The binder covers a largely helical surface of a response regulator receiver protein from Desulfovibrionaceae, where a patch of phenylalanines is bordered by charged side chains. The binder is a nanobody, with three binding loops (CDR1 to CDR3) on a supporting framework. All structures and binding effects here are predicted by computer, not measured in a laboratory.

Target sequence: MRILVVEDSNTSRMYLQEILKDVTGKETHIGCAASGEEALEKFEERRLAGKGYNLIFMDIILPGIDGLQTLEKIRDIEQKNQTPEDLKSKAIITTALDDATKASRAFFQCEAISYITKPITVEKIQAELNKFGLI

Starting nanobody: QWQLVESGGGLVQAGGSLRLSCTASGFTFDLRVYGWYRQTAGNEREWVAFIIDAGRIFYADSVKGRFTISRDNAKNTVYLQMNSLKPEDTAVYYCATRDLLRLRRASWGQGTPVTVSS

Structure prediction before any mutation:
């Protein structure tokens, strides 16, 4: 399993990374990005190497382009490269905000699979990953 | 094989109520998000409400407090209870859904017209 964590807070990013190692196992590759631009660079780099990310945790609030703009660009990359629908990266939105318009956009325009409000907990991550059969 | 069928639209006086239904026929997966959109002539579809599950329900500001979305998984049906209707709620209402296990584009119903007379 190959996971990209996009989160500008170093503490939050490390905490999510530790949860994911515990829940998904030690052979899981976890990439990290602190901005939308860095996320796009890492997404494309791994895609070109044939080792693309299967799962993305995307914080909405990021320096530079925001998390939904970032995910839109990821979907554009996947569409441009004719990625089959069942092989597209799964995206889970994380945020401190409970913004209904952004949640609607995440699901119906950016093709997110879940929307998790902070604080992020082991229980929330376990529940969502189990629901989608990822663990 | 499956489809979305909206029903419950019609003509209603301002201040009245309607209950829209959207039934998904065919095979049912619980891992779906459902939403309602509306469209007036010459405009893009406007988001109204959507539901992931019982704890994650969202409304557009223009309908909050007046409209309630709910889902009955046993009947494969999503409801939009519309109360305190206003003439500006006049639109064609569309049900939409996405399969969250397969990253497919949203599927849309045919739409059900709602007219709110003053």

Numbering runs sequentially along each chain, not by an antibody scheme. Each mutant is made from the running best, initially the starting nanobody, and compared with it.

## Position 98

Does changing Arg98 to Lys raise binding? It doesn't; it sharply lowers predicted binding. In CDR3, arginine hydrogen-bonds to the backbone of target Phe107 and Ala112 and rests against Phe108 and Glu111. Lysine touches Phe107 and Glu111 but makes neither bond, suggesting that positive charge cannot replace arginine's branched, hydrogen-bonding tip.

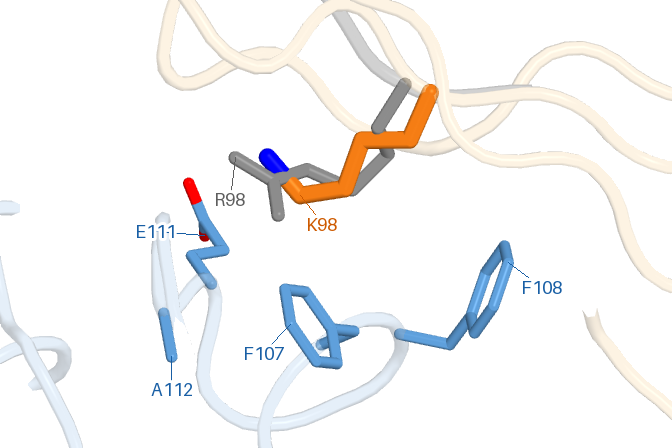
Arg98 (gray) to Lys (orange), with target Phe107, Phe108, Glu111 and Ala112 in blue. Each close-up shows one of several predicted models, with close polar atoms joined by dashes; some don't hold up in repeat predictions, and the text doesn't count them.

## Position 100

What's the likely effect of Leu100 to Val? A loss in predicted binding. Both side chains sit against target Phe107, Ile113 and Phe132, but the shorter valine may fill this CDR3 site less well. Elsewhere, binder Leu31 and Tyr37 lose contact with target Lys131 and Phe108, respectively.

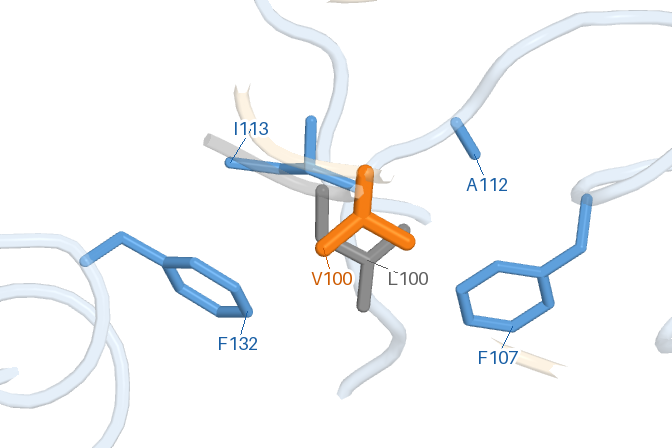
Leu100 to Val, beside target Phe107, Ile113 and Phe132.

## Position 59

What's the verdict on Tyr59 to Ile? Neutral: computed binding is about the same. This CDR2 position only grazes target Ala100 with either side chain, so there is probably little to gain or lose. Tyrosine stays.

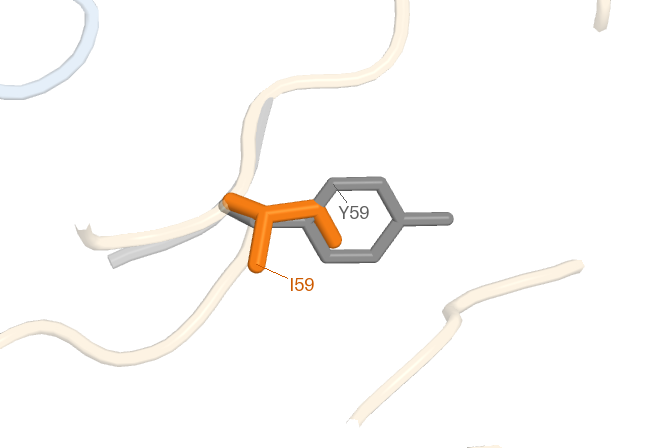
Tyr59 to Ile, with no target residue near enough to draw.

## Position 100 again

Is the Leu100 to Lys mutant a weaker or stronger partner for the target? Much weaker, the prediction suggests. Lysine cannot be placed reliably, so its contacts are unknown. Leucine lies among target Phe107, Ile113 and Phe132, where burying a charge would probably be costly.

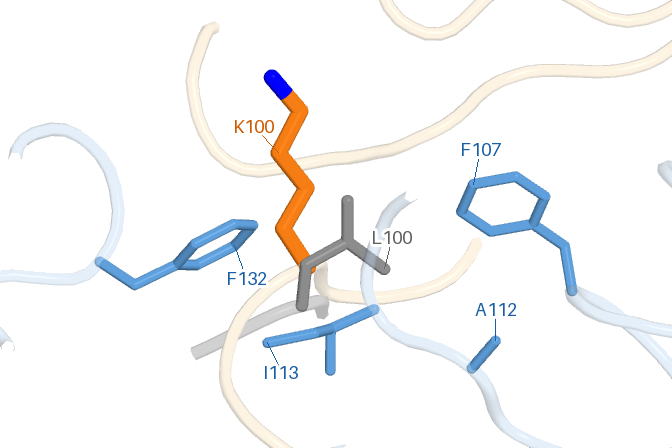
Leu100 to Lys, with target Phe107, Ile113 and Phe132.

## Position 103

Does Leu103 to Asp represent an improvement in binding? No, a predicted regression. This CDR3 leucine leans on target Lys88 and Lys90, whereas aspartate leaves both and only brushes Glu85. The lysines' hydrocarbon stems may suit a nonpolar partner, and target Glu85 may repel another acid.

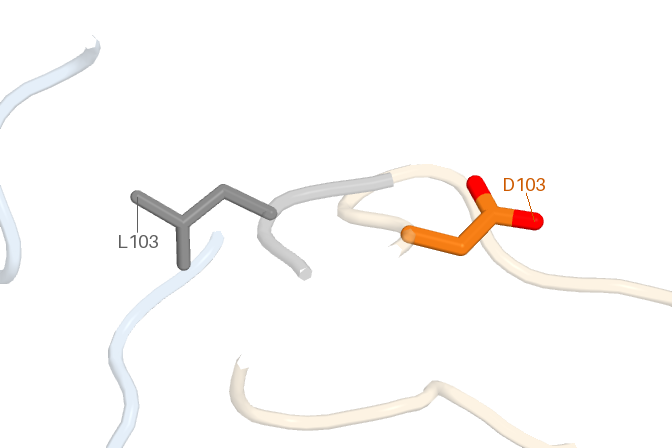
Leu103 to Asp, with the old binder overlaid on the new pose and no target residue near enough to draw.

## Back to position 100

Does changing Leu100 to Trp raise binding? It doesn't; modelled binding falls steeply. No dependable structure emerges for this mutant. Tryptophan is hydrophobic, but its double ring is probably too large for the space leucine occupies between target Phe107, Ile113 and Phe132.

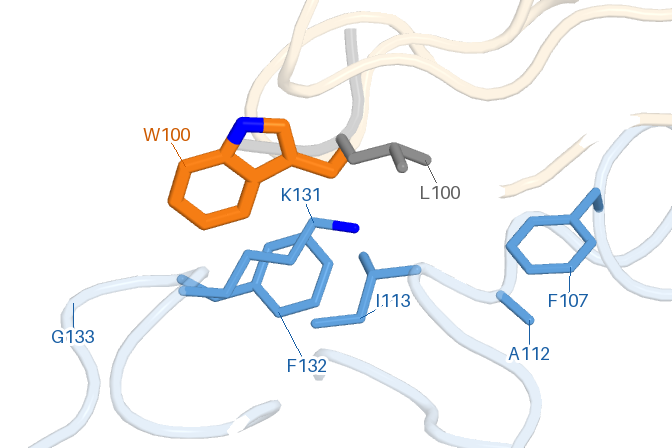
Leu100 to Trp, with target Phe107, Ile113, Lys131 and Phe132.

## Position 56

What's the likely effect of Arg56 to Lys? No real change in expected binding. In CDR2, lysine keeps the hydrogen bond to the backbone of target Tyr115 and remains near the like-charged Lys131. It loses arginine's hydrogen bond to target Ser114 and salt bridge with Glu128, so these seem to add little. Arginine stays.

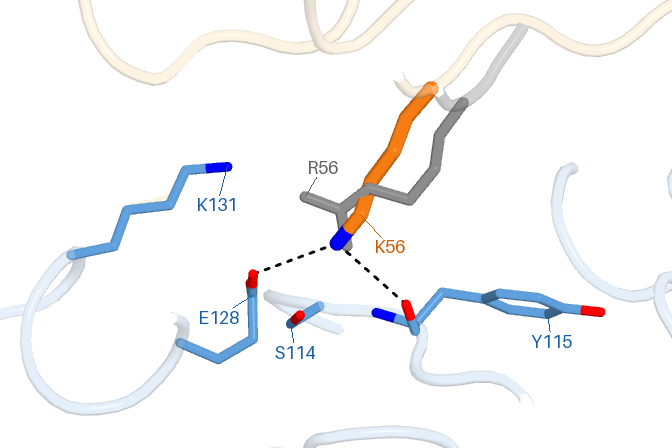
Arg56 to Lys, with target Ser114, Tyr115, Glu128 and Lys131.

## Position 33

What's the verdict on Val33 to Ala? Unfavourable, with weaker predicted binding. From CDR1, valine touches both target Phe107 and Phe108. Alanine, two methyl groups smaller, reaches only Phe108 and probably leaves a gap.

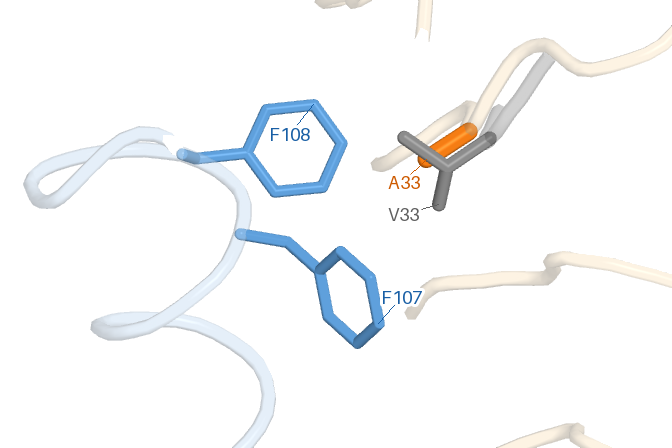
Val33 to Ala, beside target Phe107 and Phe108.

## Position 105

Is the Arg105 to Pro mutant a weaker or stronger partner? Stronger, as modelled. Arginine skims target Gln79 and Glu111, and proline skims only Glu111, so contacts don't explain the gain. Proline restricts the backbone and may steady CDR3. This mutant becomes the running best.

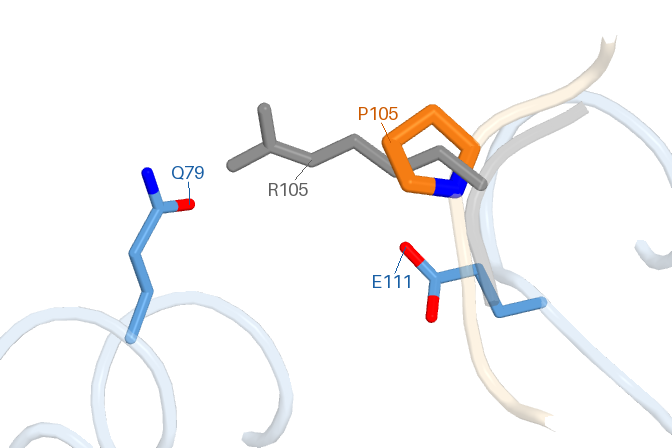
Arg105 to Pro, near target Gln79 and Glu111.

## Positions 97 and 103

Do Thr97 to Phe and Leu103 to Val together improve binding? Yes, a predicted improvement, and both CDR3 changes carry forward. Position 97 hardly meets target Phe108 before or after. In the running best, Leu103 touches target Lys88 and makes a backbone hydrogen bond to it; valine lacks that bond here but contacts target Arg75, Lys88 and Lys90. The broader contact may help, though neither change can be credited alone.

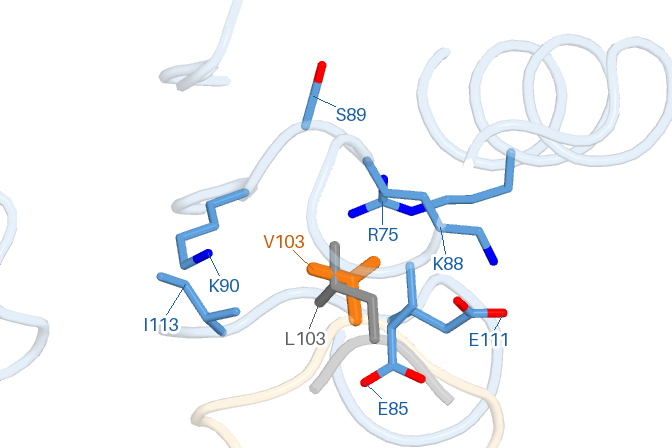
Leu103 to Val, with target Arg75, Lys88 and Lys90.

## Position 58

Does changing Phe58 to Arg raise binding? It does, in the prediction. Phenylalanine in CDR2 lies against target Asp98 and Ala100. Arginine keeps the alanine contact and forms a salt bridge with Asp98, which probably suits that acid better than an uncharged ring does. Arg58 joins the running best.

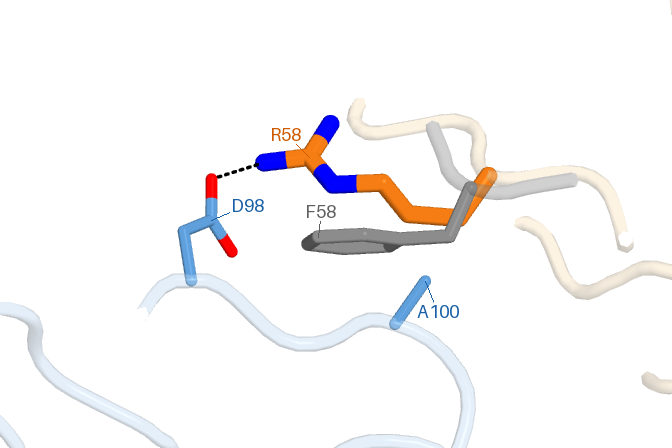
Phe58 to Arg, beside target Asp98 and Ala100.

## Positions 58 and 103

What's the likely effect of Arg58 to Met with Val103 to Leu? A loss in computed binding. Methionine touches target Ala100 and Tyr115 but gives up the salt bridge with Asp98. At binder position 103, both residues now contact target Lys88 and Lys90 and make the backbone hydrogen bond to Lys88. The missing bridge is the likelier cause, though the pair doesn't isolate it.

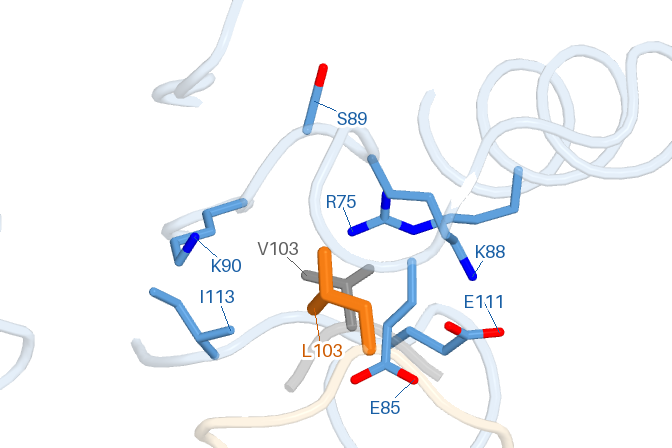
Val103 to Leu, with target Arg75, Lys88 and Lys90.

## Position 96

What's the verdict on Ala96 to Met? Unfavourable: binding is expected to weaken. Both residues meet target Phe108 from the base of CDR3, but with methionine, binder Arg98 loses touch with that ring and binder Arg104 loses its backbone hydrogen bond to target Glu111. The longer side chain may crowd the loop.

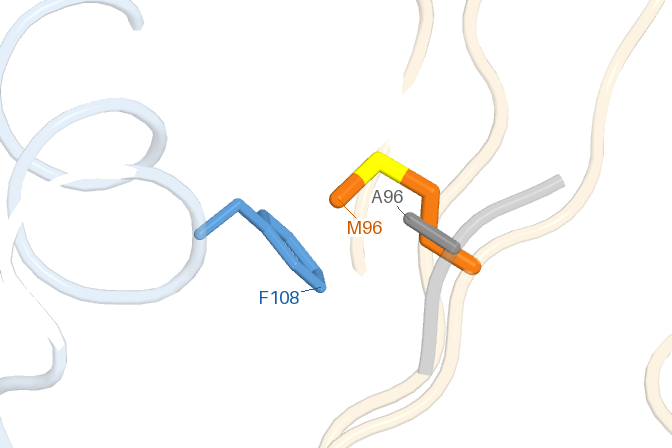
Ala96 to Met, beside target Phe108.

## Position 100 revisited

Is the Leu100 to Ile mutant a weaker or stronger partner? Weaker, it appears from the prediction. Isoleucine contacts the same target residues, Phe107, Ile113 and Phe132, although Phe107 loses binder Phe50 as a packing partner and gains binder Arg98. Leucine and isoleucine are equal in size, so branching next to the backbone, as in valine, may fit poorly here.

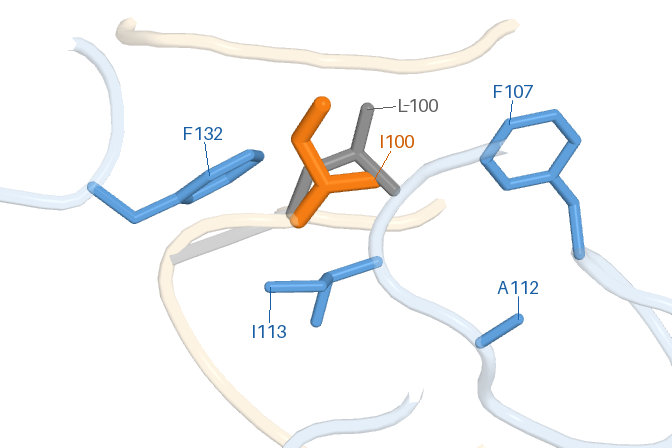
Leu100 to Ile, among target Phe107, Ile113 and Phe132.

## Position 33 again

Does Val33 to Ser represent an improvement in binding? No, a large predicted regression. Of valine's two partners on the target, serine keeps Phe107 and loses Phe108. It is small like alanine, and its polar hydroxyl beside these rings probably adds a further cost.

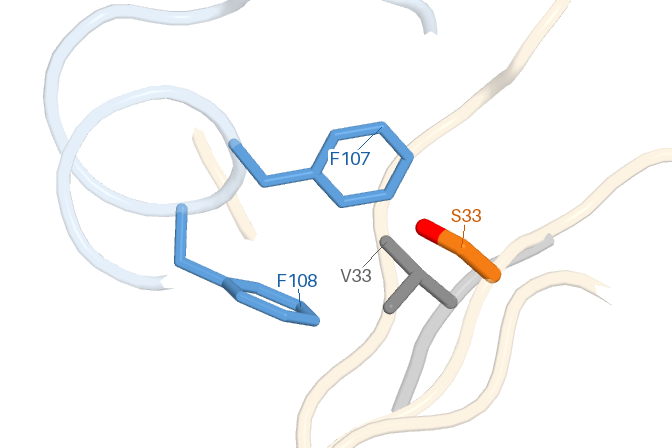
Val33 to Ser, beside target Phe107 and Phe108.

## Position 103 again

Does changing Val103 to Tyr raise binding? It doesn't; it greatly lowers computed binding. Tyrosine still touches target Lys90 but loses both the packing and the backbone hydrogen bond with Lys88. Binder Arg102 also loses its salt bridge with target Glu85, suggesting that the bulky ring displaces this stretch of CDR3.

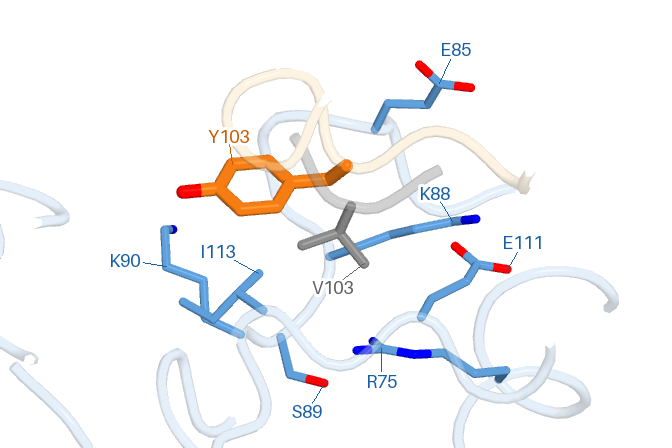
Val103 to Tyr, with target Glu85, Lys88 and Lys90.

## The overall best

The best design carries Phe58 to Arg, Thr97 to Phe, Leu103 to Val and Arg105 to Pro. It is predicted to bind far better than the start, with a confidently modelled interface.

Its sequence: QWQLVESGGGLVQAGGSLRLSCTASGFTFDLRVYGWYRQTAGNEREWVAFIIDAGRIRYADSVKGRFTISRDNAKNTVYLQMNSLKPEDTAVYYCAFRDLLRVRPASWGQGTPVTVSS

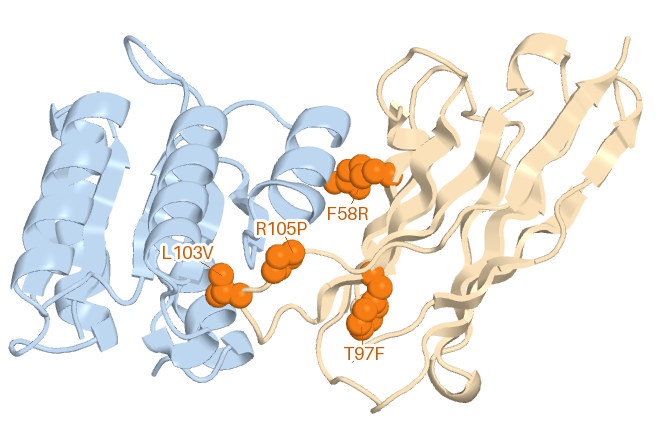
The whole final complex, with the target pale blue, the binder pale orange and the changed side chains as orange spheres.

## What does this target want?

The predictions favour closely fitted nonpolar side chains over target Phe107, Phe108, Ile113 and Phe132. On the binder, that means valine at 33, a small alanine at 96 and specifically leucine at 100, alongside the untested Leu31, Tyr37 and Phe50. Arginine is preferred at 98, where it bonds to the target's backbone.

Around that centre, they favour arginine at 58 opposite target Asp98, proline at 105, and a compact valine at 103, tested together with phenylalanine at 97. Binder positions 56 and 59 tolerate the changes tried.

The predictions argue against a smaller or polar residue at 33, lysine at 98, charge or altered branching at 100, an acid at 103, and extra bulk at 96, 100 or 103.